User: The target is a gamma-butyrobetaine hydroxylase-like N-terminal domain-containing protein from Bdellovibrionota, and the binder is a nanobody.

Target sequence: MNVTPTQIGPYSSTEMLVSWNTGEKYAVPYIELRYYCPCASCVDEHTGERTIQRTSISPDIRPTDVQLVGRYAVQIYWSDQHSTGMYHYDRLHELCRKQGRALAQ

Starting nanobody: DVQLVESGGGLVHPGGSLRLSCAASGRTVSRYLIGWFRQAPGKDREFVAAIKMSSGLTYYADSVQGRFTISRDNDKNSVYLQMNSLKPEDTAVYYCAARGESLFGLAEDDFDYWGRGTQVTVSS

Structure prediction before any mutation:
């Protein structure tokens, strides 16, 4: 079964709620989502290393919008005007598991 | 500009179900976030649930999670709130509301368009 998000929105002032078609729910810190943005400005495409530093991200970072792209990715628009990262569903789900915390059903 | 008309309110016993409807009309309904707020007597309006008309992405308040389901029908420009396992604390006037297409602004002041409300009463 392909994982797809079914609910996305604010969980807290610092965390995004992401629910999945598997029944899983996660709270994911905004700073982690912003830090792990997959775009070419945040990741060197030749080495795969992060070029963004956590200290360059505002502690008040938050999404201003989220849009679905096709049936495979989420585009997050950030309060620092960054919007170029395409979070494929499998990548976003991995971020939820690794950087977020599972919420009770 | 969008006009919103709610229907489906009524009286129900605890544990019962109701389905609210919100008919939206106006320009480009598909570009709105449409949702529901409720206001119990003497309390502020509180967010209940919302759905992006373009994508179907939803968001629910904690107090209704797992009991309420929001859905849309883009052919009819309508949004529905299926309310199951109703409790006396769900008693309120339920308002349909609309704003620009972001789930990241769910305060009352973020919503630009409002219906007139429909009463839901959960009582023995």
């Amino acid at each position: 079964m392909n994982v797809t998000p079914t609910q996305i929105g604010p969980y807290s002032s610092t965390e995004m709620l992401v629910s999945w078609n598997t029944g899983e729910k996660y709270a994911v810190p905004y700073i982690e989502l912003r830090y792990y943005c997959p775009c070419a400005s945040c990741v060197d495409e030749h080495t795969g290393e992060r070029t963004i530093q956590r200290t360059s991200i505002s502690p008040d970072i938050r999404p201003t919008d989220v849009q679905l792209v096709g049936r495979y990715a989420v585009q997050i628009y950030w309060s620092d005007q960054h919007s170029t990262g395409m979070y494929h569903y499998d990548r976003l789900h991995e971020l939820c598991r690794k950087q977020g915390r599972a919420l009770a059903q | 500009d969008v006009q919103l008309v709610e229907s489906g309110g009524g009286l129900v016993h605890p544990g019962g179900s109701l389905r609210l409807s919100c008919a939206a009309s106006g320009r480009t309904v598909s570009r709105y976030l449409i949702g529901w707020f409720r206001q119990a007597p003497g309390k502020d309006r509180e967010f209940v649930a919302a759905i992006k008309m373009s994508s179907g992405l939803t968001y629910y308040a904690d107090s209704v999670q797992g009991r309420f389901t929001i859905s849309r029908d883009n052919d009819k420009n309508s949004v529905y709130l299926q309310m199951n396992s109703l409790k006396p604390e769900d008693t309120a006037v339920y308002y349909c509301a609309a704003r620009g297409e972001s789930l990241f602004g769910l305060a009352e002041d973020d919503f630009d368009y409002w219906g007139r409300g429909t009463q839901v009463t959960v009582s023995s």

How does this design sit?

Reply: All structures and binding changes here are computed predictions, not measurements. Numbering runs sequentially along each chain, with no antibody scheme.

The nanobody lies against strands of the target. In and beside CDR2, Lys52 forms a salt bridge with target Asp65, Ser55 and Leu57 touch target Leu68, and Thr58, Tyr59 and Tyr60 follow the target strand from Thr6 to Pro10. In CDR3, Ser102 hydrogen-bonds to target Thr64, Phe104 nestles among largely nonpolar target residues, and Leu106 meets target Pro10.

User: How would binding shift if the nanobody took on Ser55→Asn + Phe104→Tyr?

Reply: It would probably weaken sharply, with no reliable pose. Ser55 touches target Leu68, while Phe104 rests among target Ile8, Pro10, Met16 and Val66. An added hydroxyl may suit that greasy patch poorly, though either swap could be responsible.

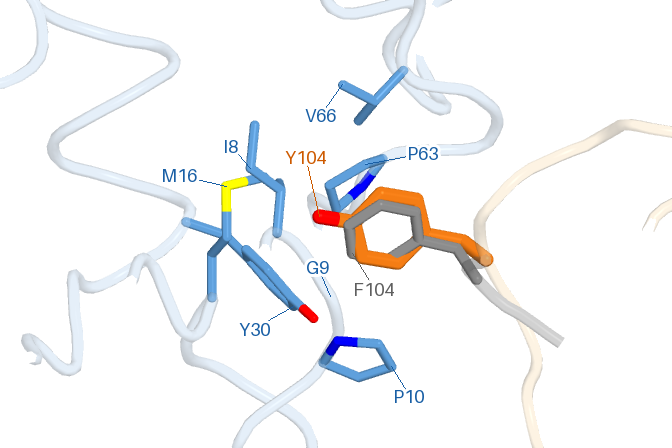
Phe104→Tyr near target Ile8, Pro10, Met16 and Val66, with the old side chain gray, the new one orange and target residues blue. Here and below, any dashes link polar atoms that lie close in one sampled model; a bond that most other predictions lack is treated as absent in the text.

User: Say what Lys52→His + Ser102→Arg does to the interaction.

Reply: It is predicted to loosen it greatly, leaving the placement uncertain. Lys52 pairs with target Asp65 and bonds to the backbone of target Val66, which a shorter, mostly neutral histidine may not manage. Arginine also replaces the small serine bonded to target Thr64.

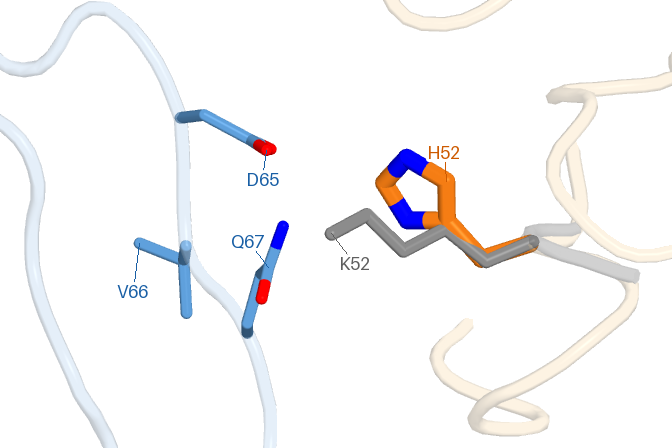
Lys52→His, overlaid on the earlier pose, beside target Asp65, Val66 and Gln67.

User: Is Ile34→Met + Glu101→Arg + Leu103→Arg better, worse or the same as the best design so far?

Reply: Much worse in the prediction, with no dependable docking. Ile34 in CDR1 has no lasting target contact, and CDR3's Glu101 and Leu103 only graze the surface around target Asp65, so the contacts don't explain the drop.

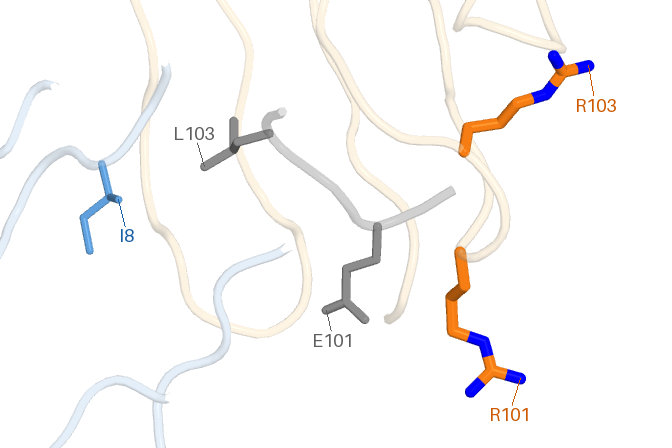
Glu101→Arg + Leu103→Arg, overlaid on the earlier pose, with target Ile8.

User: Predict the consequence of Leu103→Met + Leu106→Met for target engagement.

Reply: Probably stronger engagement, making this the best design so far. Where Leu103 only brushes the target, Met103 settles against target Ile8 and Val66, and its backbone bonds to target Asp65. Methionine's flexibility may help it fit, though the swaps aren't tested apart. Met106 loses leucine's contact with target Pro10. Meanwhile Phe104 reaches target Thr64, and Glu101 bonds to target Gln67 but sits near the like-charged target Asp65.

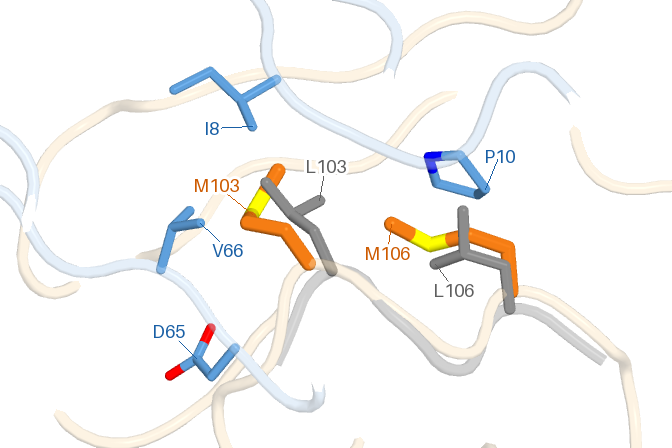
Leu103→Met + Leu106→Met with target Ile8, Pro10, Asp65 and Val66.

User: After Leu57→Arg + Tyr59→Phe + Glu101→Val, does the binder attach better?

Reply: No, it is expected to attach far less well, and no convincing pose emerges. Arginine brings charge where Leu57 meets the nonpolar target Ile8 and Leu68. Phenylalanine lacks the hydroxyl that Tyr59 offers the backbone of target Pro10, and valine cannot keep Glu101's bond to target Gln67. Any of these could matter.

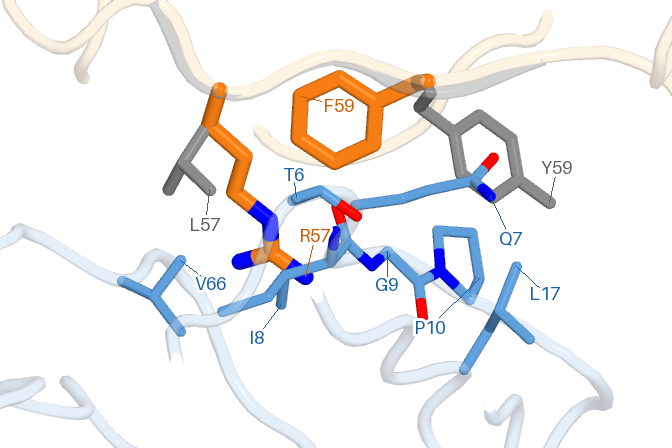
Leu57→Arg + Tyr59→Phe, overlaid on the earlier pose, along target Thr6 to Pro10.

User: Does Thr58→Gly + Tyr59→Val + Met103→His compromise recognition?

Reply: Yes, severely in the model, which cannot place this mutant with confidence. Thr58 bonds to the backbones of target Thr6 and Ile8, and glycine may slacken that pairing. Valine is probably too short to cover target Gly9, Pro10 and Leu17 as Tyr59 does, and histidine replaces Met103's nonpolar contact surface.

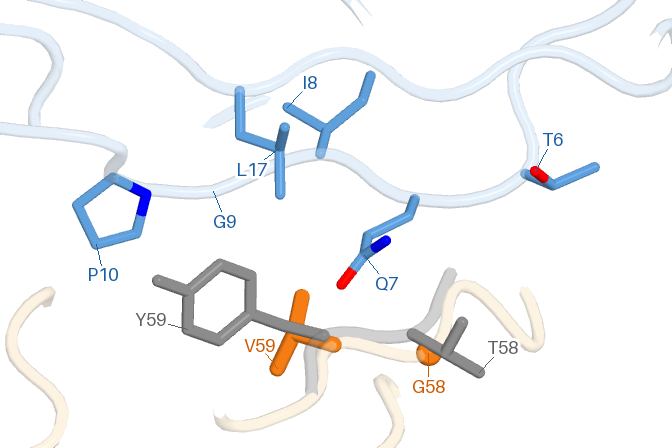
Thr58→Gly + Tyr59→Val, overlaid on the earlier pose, near target Thr6, Ile8, Pro10 and Leu17.

User: How would binding shift with Ser102→Pro?

Reply: It would likely weaken a great deal, with no trustworthy pose. Ser102 hydrogen-bonds to the backbone of target Thr64. Proline cannot donate such a bond and restricts the loop's shape, which may not suit CDR3 with its present neighbors.

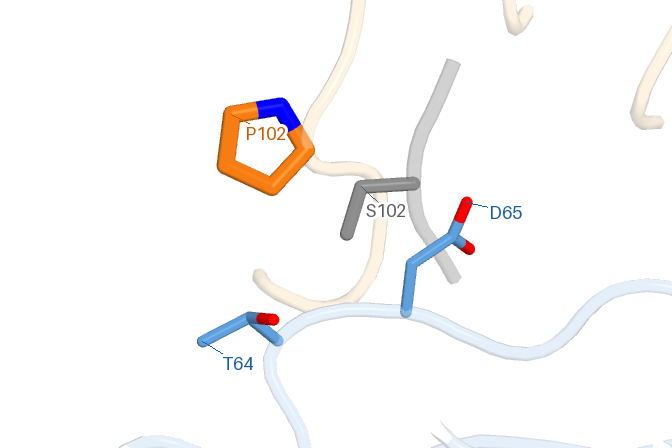
Ser102→Pro, overlaid on the earlier pose, beside target Thr64 and Asp65.

User: What does Glu101→Arg + Ser102→Pro + Met103→Arg do to the interaction?

Reply: It is predicted to tighten it, and this becomes the best design so far, retaining Met106. Arg101 makes no lasting contact, but the like-charge encounter with target Asp65 is gone. Pro102 leans on that aspartate, Arg103 and Phe104 pair backbone to backbone with target Thr64, Phe104 reaches target Tyr30, and Leu57 reaches target Gln7.

This outweighs losing Lys52's salt bridge and hydrogen bond, Thr58's pairing with target Ile8, and the old bonds and packing at binder positions 101 to 103. Proline alone and the arginines in an earlier combination both fare badly, so the swaps probably reshape the loop together.

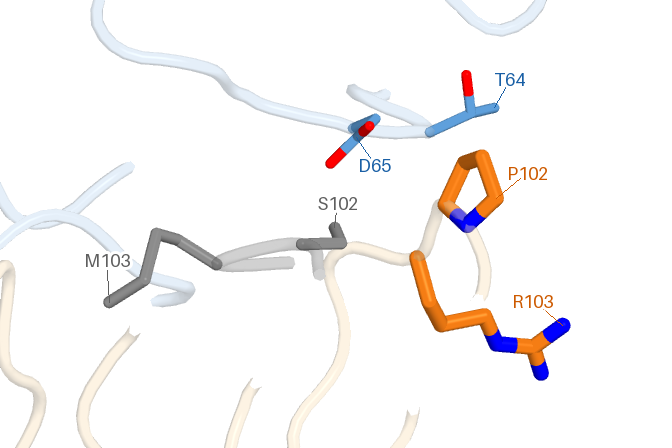
Ser102→Pro + Met103→Arg by target Thr64 and Asp65, with the old binder overlaid on the new pose.

User: Is Asp110→Glu better, worse or the same?

Reply: Far worse by prediction, with an uncertain pose. Asp110 in CDR3 has no steady contact with the target, and glutamate keeps its charge. The contacts offer no explanation, though the longer side chain might disturb the loop's fold.

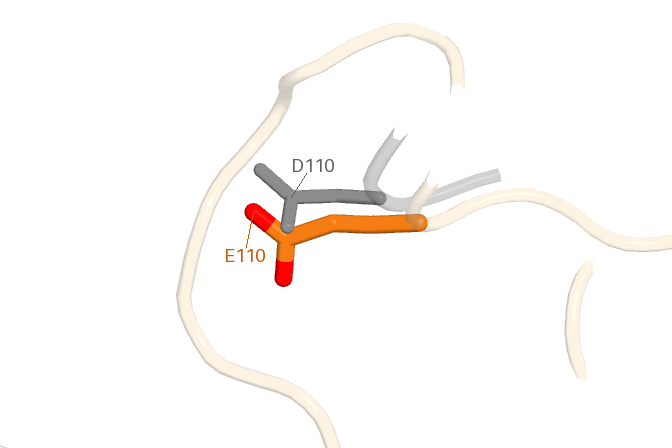
Asp110→Glu, with no target residue close enough to draw.

User: What is the consequence of Leu33→Asp for engagement?

Reply: Probably stronger engagement, so Asp33 joins the best design so far. Neither side chain at this CDR1 position holds a contact with the target, but Lys52 regains its bond to the backbone of target Val66. The effect seems indirect, perhaps through the acid helping to position nearby side chains.

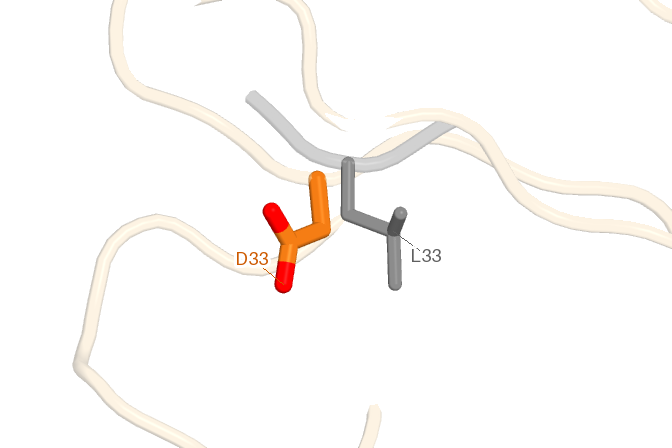
Leu33→Asp, with no target residue within drawing range.

User: Does the binder attach better after Arg103→Tyr?

Reply: No, predicted attachment is much poorer. Arg103's backbone pairs with target Thr64, whereas Tyr103 only skims target Thr64 and Asp65, and Lys52 loses its bond to target Val66. Since any residue here has a backbone to offer, the bulky ring probably shifts the loop.

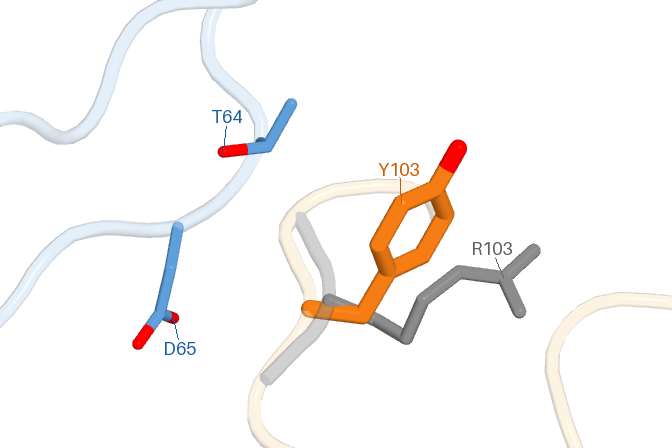
Arg103→Tyr beside target Thr64 and Asp65.

User: Does Lys52→His + Tyr59→Trp + Phe104→Ile compromise recognition?

Reply: Yes, the model expects a heavy loss and finds no clear docking. Histidine again replaces the lysine facing target Asp65 and Val66. Tryptophan is larger than Tyr59 and lacks its hydroxyl, while isoleucine may not fill Phe104's space between target Pro10, Tyr30 and Val66. Their separate effects are unknown.

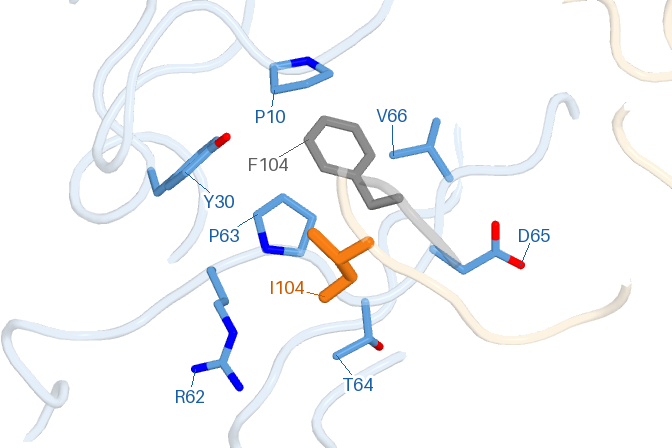
Phe104→Ile, overlaid on the earlier pose, among target Pro10, Tyr30, Pro63 and Val66.

User: How would binding shift with Leu57→Tyr + Tyr59→Phe + Arg103→Val?

Reply: It would probably fall steeply, with no settled pose. A ring may crowd Leu57's place against target Gln7, Ile8 and Leu68. Phe59 again lacks the hydroxyl for target Pro10, and branched valine could alter how position 103 pairs with target Thr64.

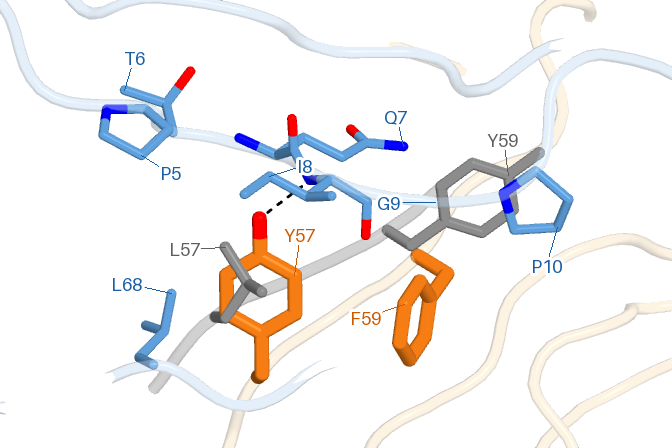
Leu57→Tyr + Tyr59→Phe near target Gln7, Ile8, Pro10 and Leu68.

User: Say what Arg103→Tyr + Phe104→Arg does to the interaction.

Reply: It loosens the predicted interaction drastically, and the pose becomes unreliable. Both original residues pair with the backbone of target Thr64, and Tyr103 is already unfavorable alone. Arg104 also puts charge where a ring meets target Met16, Pro63 and Val66, probably a further cost.

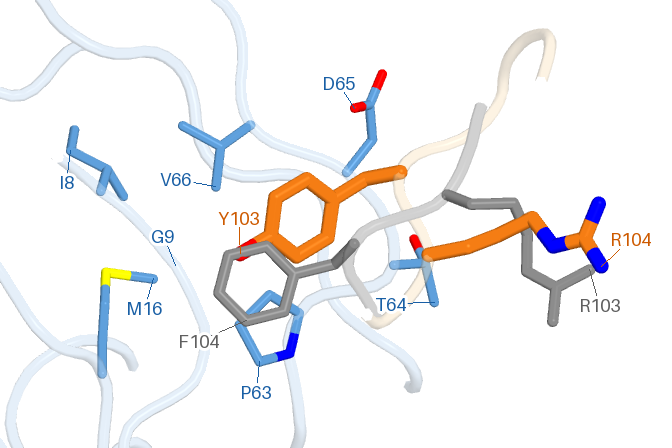
Arg103→Tyr + Phe104→Arg, overlaid on the earlier pose, near target Met16, Pro63, Thr64 and Val66.

User: Is Thr58→Val + Tyr59→Ile + Arg103→Tyr better, worse or the same?

Reply: Much worse, as modelled. Val58 gives up threonine's bond to target Thr6, although its backbone pairs with target Ile8. Ile59 touches only target Gly9, losing tyrosine's reach to target Gln7, Pro10 and Leu17. Lys52's bond to target Val66 and Leu57's contact with target Gln7 also go. Tyr103 again loses the backbone pairing and could account for the drop by itself.

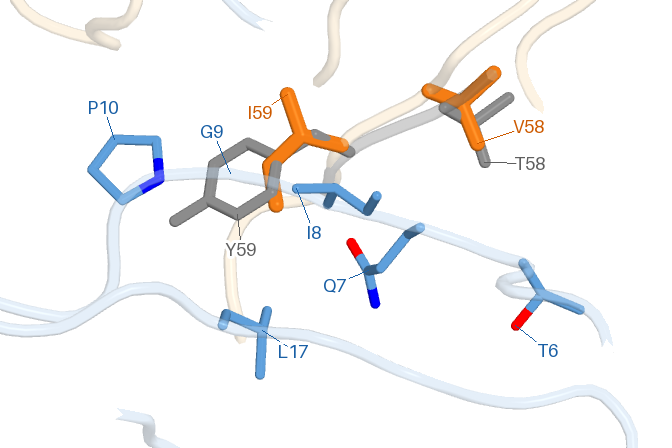
Thr58→Val + Tyr59→Ile along target Thr6 to Pro10, with target Leu17.

User: Predict how Ser54→Asp + Thr58→Ile + Phe104→Asp affects engagement.

Reply: Probably far weaker engagement, with no credible placement. Ser54 in CDR2 only grazes target Gln67, but isoleucine removes the hydroxyl Thr58 offers target Thr6. Asp104 replaces the ring with a small acid in a nonpolar patch near target Asp65, a plausible though unisolated cause.

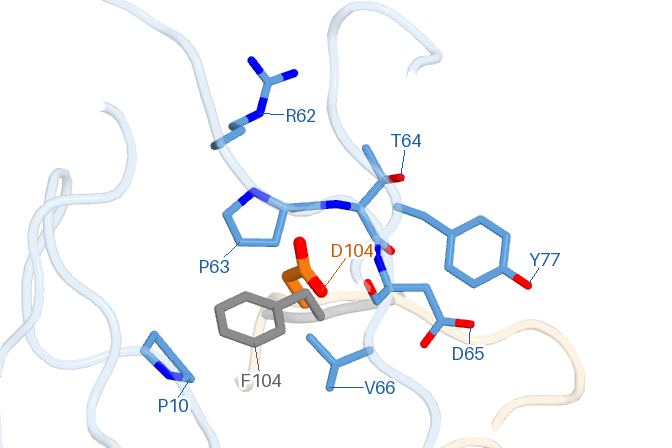
Phe104→Asp, overlaid on the earlier pose, near target Pro10, Pro63, Asp65 and Val66.

User: After Tyr59→Phe + Pro102→Asn, does the binder attach better?

Reply: No, it is predicted to attach much less well, and its position is unresolved. Phenylalanine keeps the ring but cannot make Tyr59's bond to target Pro10. Asparagine replaces the proline resting on target Asp65 and may relax the loop. Either could be the cause.

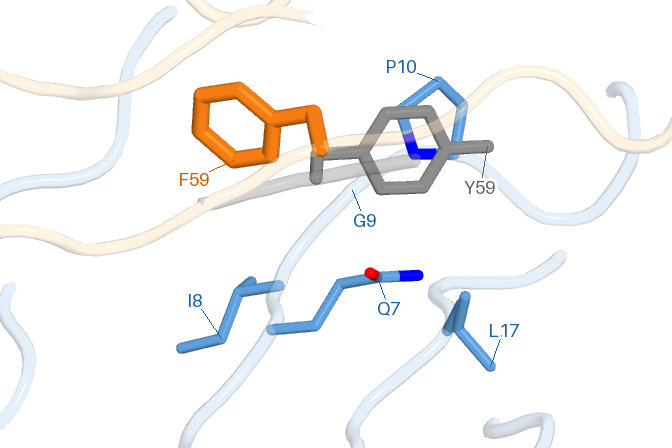
Tyr59→Phe beside target Gln7, Gly9, Pro10 and Leu17.

User: Which design comes out best overall?

Reply: The one carrying Leu33→Asp + Glu101→Arg + Ser102→Pro + Leu103→Arg + Leu106→Met. Its predicted binding is far better than the start's, with moderate confidence in the interface. In that model, Lys52's salt bridge is back, Met106 touches target Pro10, and framework Gln65 bonds to target Gln7.

Final sequence: DVQLVESGGGLVHPGGSLRLSCAASGRTVSRYDIGWFRQAPGKDREFVAAIKMSSGLTYYADSVQGRFTISRDNDKNSVYLQMNSLKPEDTAVYYCAARGRPRFGMAEDDFDYWGRGTQVTVSS

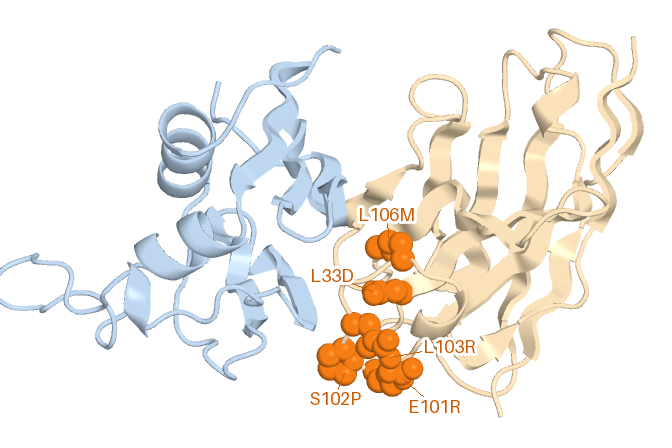
The whole final complex, with the target pale blue, the binder pale orange and side chains that differ from the start as orange spheres.

User: What does this target want from a binder?

Reply: The predictions favor Phe104 in the nonpolar patch around target Pro10, Met16, Tyr30 and Val66, and Tyr59 with its ring and hydroxyl at target Pro10. They also favor a long, positive Lys52 facing target Asp65, an aliphatic Leu57 against target Ile8 and Leu68, and Thr58's hydroxyl toward target Thr6. These preferences are inferred from contacts and combined swaps, since none of those positions is changed alone.

In CDR3, the predictions favor Arg101, Pro102 and Arg103 as a set, with the loop's backbone paired to target Thr64. Away from the target, they prefer aspartate at binder positions 33 and 110. They argue against tyrosine at 103, glutamate at 110 and proline at 102 without its accompanying arginines, and less directly against charge at 104 or losing the tyrosine at 59.